Biochemist: The target is a PhnB-like domain-containing protein from Paracoccaceae, and the binder is a nanobody, each numbered sequentially along its chain.

Target: MGFVPYLYFQGNCAEALNWYAGIFGGTVSLLRYKDAPELPPEMTGSDLVVNGVLDVGGAVLMASDFPPGMDGRPQAAVSVSYAADSDAEGEALFERLSEGGTLAFRWNTTYWARGAVGMVRDRFGTHWVISGPQRPF

Starting design: DVQLVESGGGVVQPGGSLRLSCVASGYTAFLLSVGWYRQAPGKEREKVAHILNHFFISYADSAKGRFTISRDESKNTVYLQMNSLRPEDTAAYYCRAMDGLTHKLYWGQGTLVTVSS

Folding the sequences together gives this model.
Amino acid sequence: MGFVPYLYFQGNCAEALNWYAGIFGGTVSLLRYKDAPELPPEMTGSDLVVNGVLDVGGAVLMASDFPPGMDGRPQAAVSVSYAADSDAEGEALFERLSEGGTLAFRWNTTYWARGAVGMVRDRFGTHWVISGPQRPF
Amino acid sequence: DVQLVESGGGVVQPGGSLRLSCVASGYTAFLLSVGWYRQAPGKEREKVAHILNHFFISYADSAKGRFTISRDESKNTVYLQMNSLRPEDTAAYYCRAMDGLTHKLYWGQGTLVTVSS
Repeated sequence: MGFVPYLYFQGNCAEALNWYAGIFGGTVSLLRYKDAPELPPEMTGSDLVVNGVLDVGGAVLMASDFPPGMDGRPQAAVSVSYAADSDAEGEALFERLSEGGTLAFRWNTTYWARGAVGMVRDRFGTHWVISGPQRPF
Repeated sequence: DVQLVESGGGVVQPGGSLRLSCVASGYTAFLLSVGWYRQAPGKEREKVAHILNHFFISYADSAKGRFTISRDESKNTVYLQMNSLRPEDTAAYYCRAMDGLTHKLYWGQGTLVTVSS
């Protein structure tokens, strides 16, 4: 396995990953603190996610929540890039990710992208770069 | 599938030390948790030491202050350093690990530790 994104959330990791699974058509595997029986007693009641995995056809995105009592910061200065198989698919994925989010770049074509691209921070704070097929020069 | 192979067991006198090793292979990315368990004759298998996510370390009360669990990621190996051994530490010791992608649990075949005069 090569490079894999690992995202941190502030308590809504499970909701975010399940939402992405609905958008991208993948599956989610989660381990919560309450389900990890080897933990110190003070950790055993938490619904926070220790480790979560979204698998979309063999492509993997991992995530977790910051543990109880840790000062976690929002995601910043990073994006998850996803290349769609068609402009139609890419636009549909981008529009769904944009629901409740903040657009950085509307779905469009531009000289620097060599095809269609959109950029958005979704409602869970994940930054996305979604692209359609890219043409050669 | 994950495969776990323990070694380092043997016969030792009370007060002695042993270091158990568990070599892991066959996982696709990483192991989310690793731990050592033991089973004495006629008793249920019990936790000895465990690491979750590299920083949540726990020990059974009987092991605290005497045993240390550690990992060497470069060698895919988990260690249990056992000091000040007592006859009641006599057991089969098993390595257990959780695959970080699937969250499935896997066991090794065990290594025997005998503490006797």

How does the nanobody sit?

Structural biologist: CDR1 and CDR3 lie against the target's strands, with the binder's G100 and H103 hydrogen bonding to target N51. CDR2 reaches the target's helical Y33 and the following loop, whose E38 meets the binder's framework Y37 and K47. All structures and binding effects here come from computation, not measurement.

Biochemist: What does G100P do in CDR3?

Structural biologist: The glycine makes only its backbone hydrogen bond to target N51. Proline is predicted to boost binding greatly, so this variant becomes the template, our running best. It keeps the bond and adds contact with target M62, while CDR2 shifts from target L39 toward Y33 and A36. The ring probably supplies nonpolar surface and stiffens the loop.

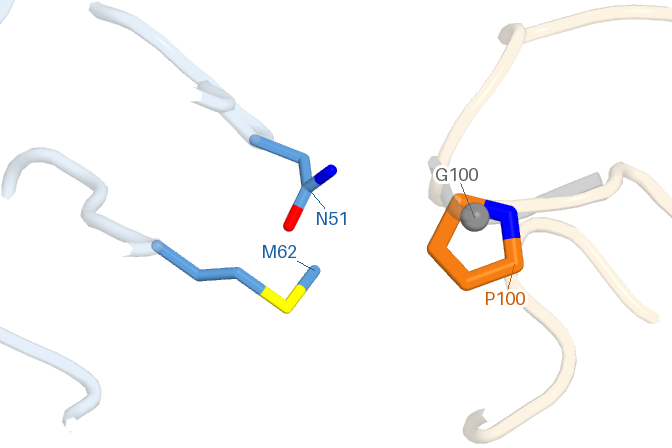
G100P beside target N51 and M62, with the old side chain gray, the new one orange and target residues blue. Throughout, dashed lines are the polar contacts of just the one model drawn; a bond that most other predictions lack is treated as absent in the text.

Biochemist: And L52F, in CDR2?

Structural biologist: The leucine nestles among target Y33, A36, P40 and V50. Predicted affinity is much lower with phenylalanine. It trades Y33 and P40 for L31 and L39, and the binder's N53 loses its hydrogen bond to Y33. The ring may be too bulky to sit as leucine does.

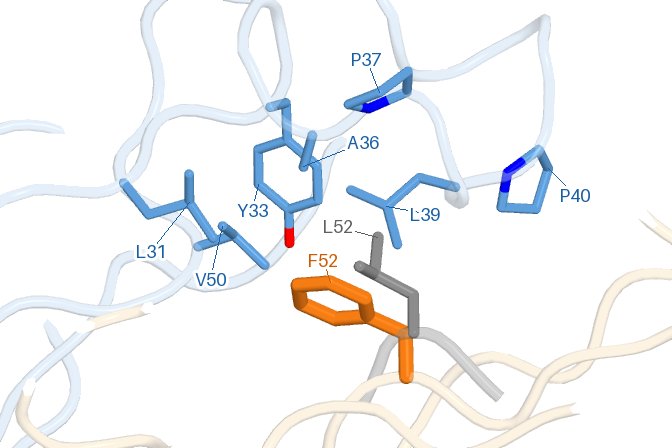
L52F among target L31, Y33, A36, L39, P40 and V50.

Biochemist: What about its neighbor, with N53W?

Structural biologist: That asparagine provides the hydrogen bond to target Y33. The substitution is computed to be strongly unfavorable. Tryptophan lies against target Y6 and N51 instead, which apparently cannot repay the lost bond and the disturbed CDR1 contacts.

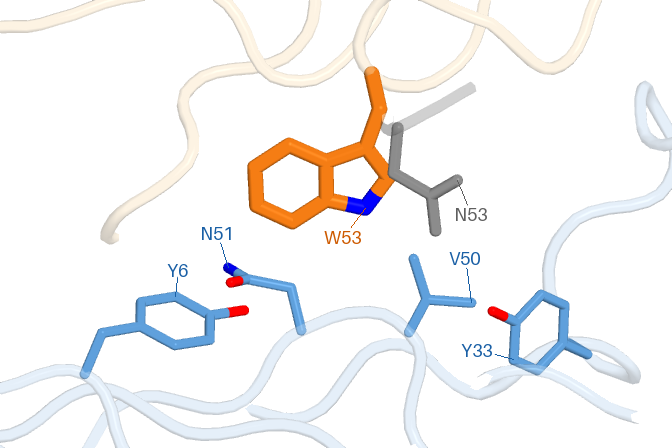
N53W with target Y6, Y33, V50 and N51.

Biochemist: Suppose F56Y adds a hydroxyl.

Structural biologist: This CDR2 phenylalanine touches target Y33, P40, E42, M43 and P67. Tyrosine is expected to reduce affinity. It loses E42 and M43 and gains no hydrogen bond, suggesting that the hydroxyl is unwelcome on this largely nonpolar patch.

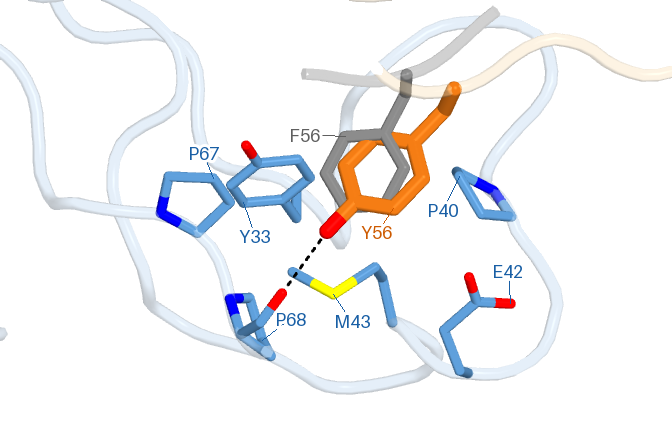
F56Y near target Y33, P40, E42, M43 and P67.

Biochemist: How does H103R fare in CDR3?

Structural biologist: The histidine hydrogen bonds to target S29 and N51 and lies along S29, L30 and L31. Arginine is predicted to diminish binding sharply. It still makes hydrogen bonds there but no longer rests against S29 and L30, and the binder's P100 loses its bond to N51. A compact ring seems to fit better than a long, charged chain.

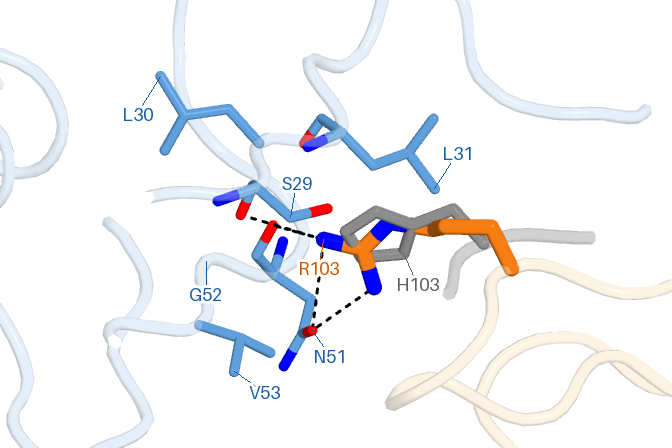
H103R beside target S29, L30, L31 and N51.

Biochemist: And a histidine nearby, with L101H?

Structural biologist: The leucine covers target V53 and M62. This variant is inferior by the score. Histidine reaches target M1 and retains M62 but leaves V53, and the binder's F30 also parts from M62. A polar ring is probably a poor match for these greasy side chains.

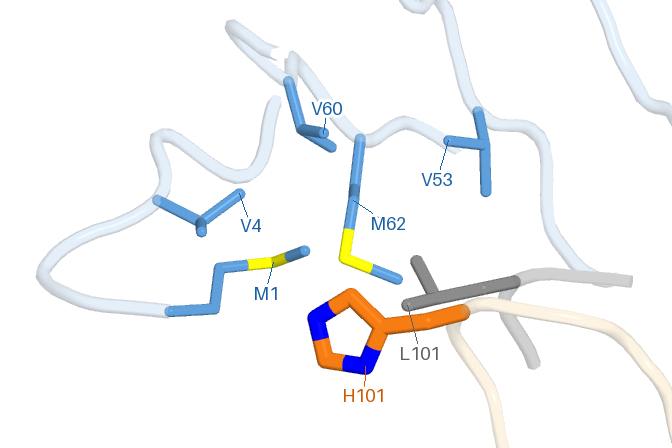
L101H with target M1, V53 and M62.

Biochemist: Back in CDR2, what comes of H50Y?

Structural biologist: The histidine rests against target E38. With tyrosine, predicted affinity is far lower. It adds hydrogen bonds to the backbone of target E38 and L39, yet the binder's L52 and F56 both lose P40, and L52 loses A36. The longer side chain may hold the target loop away from them.

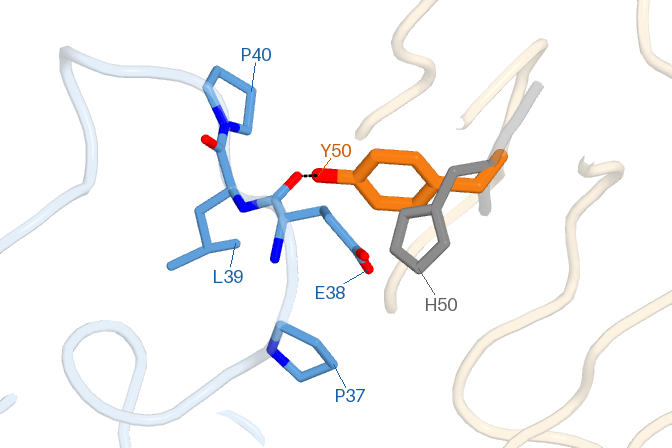
H50Y next to target E38, L39 and P40.

Biochemist: What happens with P100A?

Structural biologist: The template's proline touches target M62 and bonds through its backbone to N51. Alanine is computed to be unfavorable. The bond survives, but the M62 contact goes, as does binder N53's bond to target Y33. A methyl group seems unable to stand in for the ring.

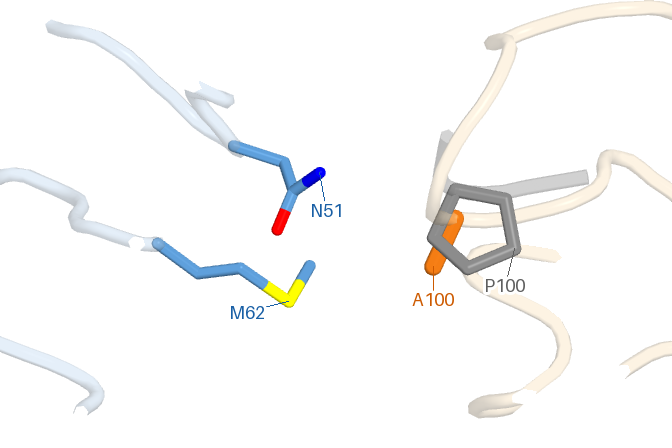
P100A beside target N51 and M62.

Biochemist: What does L32I do in CDR1?

Structural biologist: The leucine contacts target V50 and N51. Isoleucine is expected to enhance affinity, and it joins P100 in the template. It touches only N51, so the contacts don't explain the gain. Branching closer to the backbone might steady CDR1.

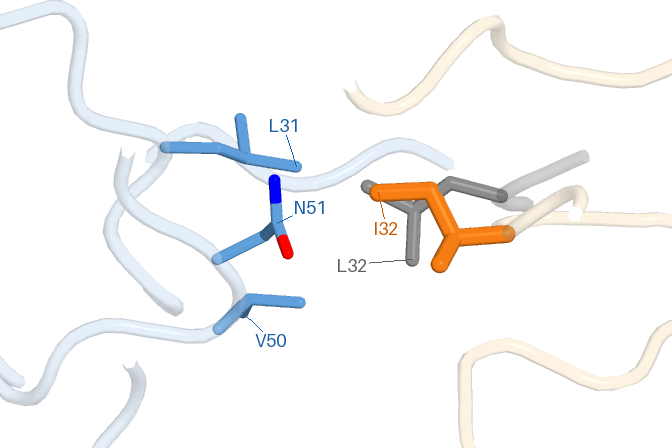
L32I near target L31, V50 and N51.

Biochemist: Now consider P100S.

Structural biologist: Proline still has its bond to target N51 and its contact with M62. Serine is predicted to diminish binding. Like glycine and alanine, it keeps the backbone bond but misses M62, which again suggests that the ring matters.

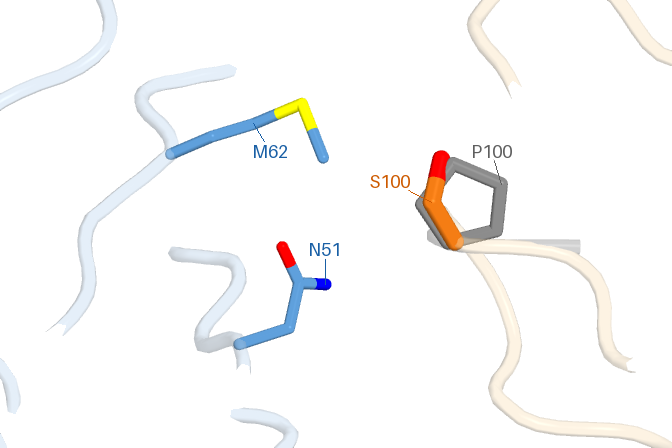
P100S beside target N51 and M62.

Biochemist: And R96Y, at the base of CDR3?

Structural biologist: The arginine only grazes target P37 and E38. Tyrosine is far inferior by the score. The complex has no reliable predicted arrangement, so there are no new contacts to interpret. Arginine may support the loop's shape or complement the charge of E38.

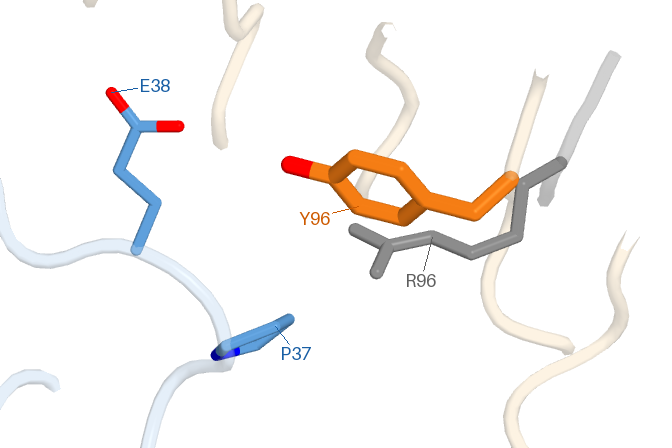
R96Y with target P37 and E38.

Biochemist: What about M98V?

Structural biologist: This CDR3 methionine spans target L31 and P37. Valine is computed to be highly unfavorable, and the binder's placement is again uncertain. Perhaps a short, branched side chain cannot bridge the strand and the loop.

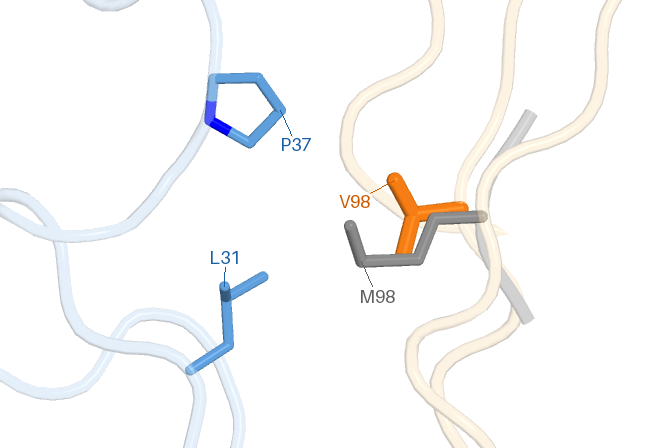
M98V with target L31 and P37.

Biochemist: Suppose position 96 stays positive, with R96K.

Structural biologist: Arginine, as before, sits at the fringe of target P37 and E38. Predicted affinity is lower with lysine, though less drastically than with tyrosine. Lysine skims the same residues, so contacts offer no explanation. Charge may help, with arginine's particular shape adding something more.

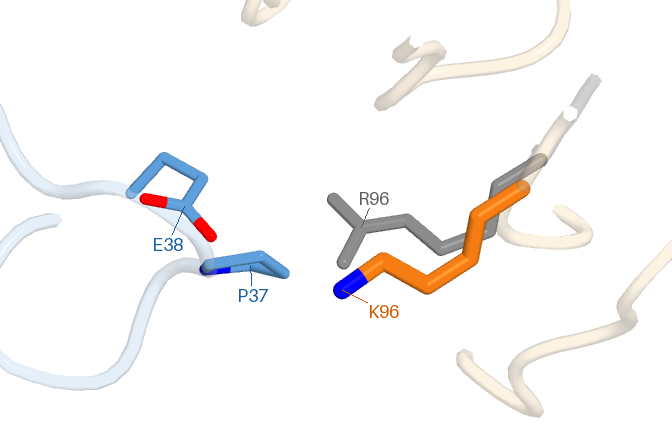
R96K with target P37 and E38.

Biochemist: How does L105F compare?

Structural biologist: This CDR3 leucine leans on target P37. Phenylalanine is expected to reduce affinity. It finds no partner beyond P37, while the binder's F55 loses target F66. The extra bulk may nudge the binder out of position.

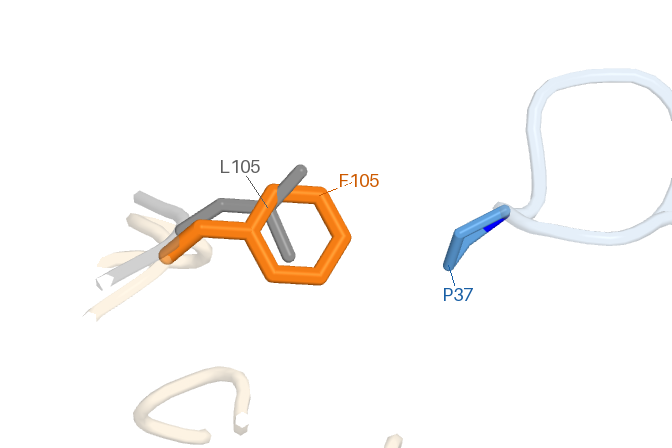
L105F beside target P37.

Biochemist: And N53M?

Structural biologist: The asparagine still hydrogen bonds to target Y33. Methionine is predicted to diminish binding severely. It touches target V50 instead, and the binder's F55, F56 and P100 lose F66, E42 and M62, respectively. As with tryptophan, a larger nonpolar group seems a poor exchange for that bond.

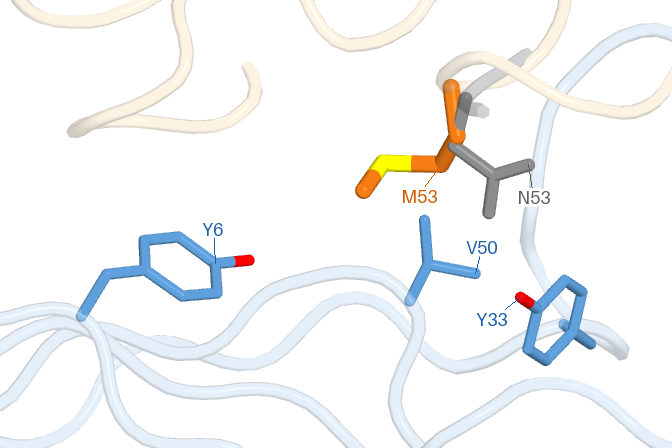
N53M with target Y6, Y33 and V50.

Biochemist: Which design comes out best overall?

Structural biologist: The one carrying G100P and L32I. Its predicted affinity is much higher than the starting design's, and its interface is modelled with confidence.

Final design: DVQLVESGGGVVQPGGSLRLSCVASGYTAFLISVGWYRQAPGKEREKVAHILNHFFISYADSAKGRFTISRDESKNTVYLQMNSLRPEDTAAYYCRAMDPLTHKLYWGQGTLVTVSS

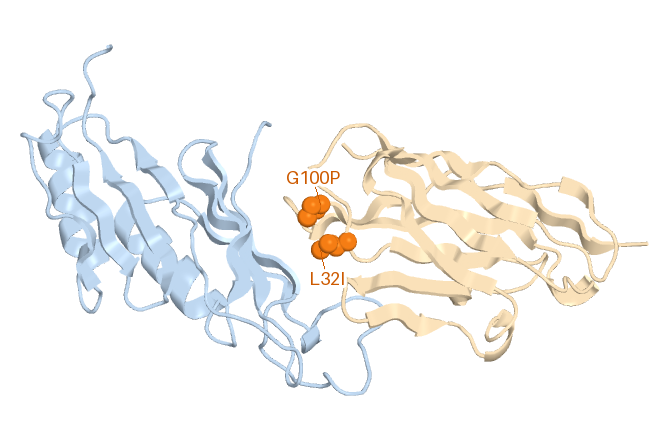
The final complex, with the target pale blue, the binder pale orange and the substituted side chains as orange spheres.

Biochemist: So what does this target want from a binder?

Structural biologist: Against the target's strands, the predictions favor proline at binder position 100, meeting N51 and M62, leucine at 101 over V53 and M62, histidine at 103 bonding to S29 and N51, and isoleucine at 32. Around target Y33 and its following loop, they favor leucine at 52, a small hydrogen-bonding asparagine at 53, phenylalanine at 56 and histidine at 50. Near target P37, they prefer the binder's long M98, along with R96 and L105. Binder F30, Y37, K47 and F55 also contribute contacts but are untested.

The predictions argue against extra bulk at 50, 52, 53, 103 and 105, added polarity at 56 and 101, and shortening 98. Even new hydrogen bonds can be a bad bargain when the surrounding nonpolar fit is lost.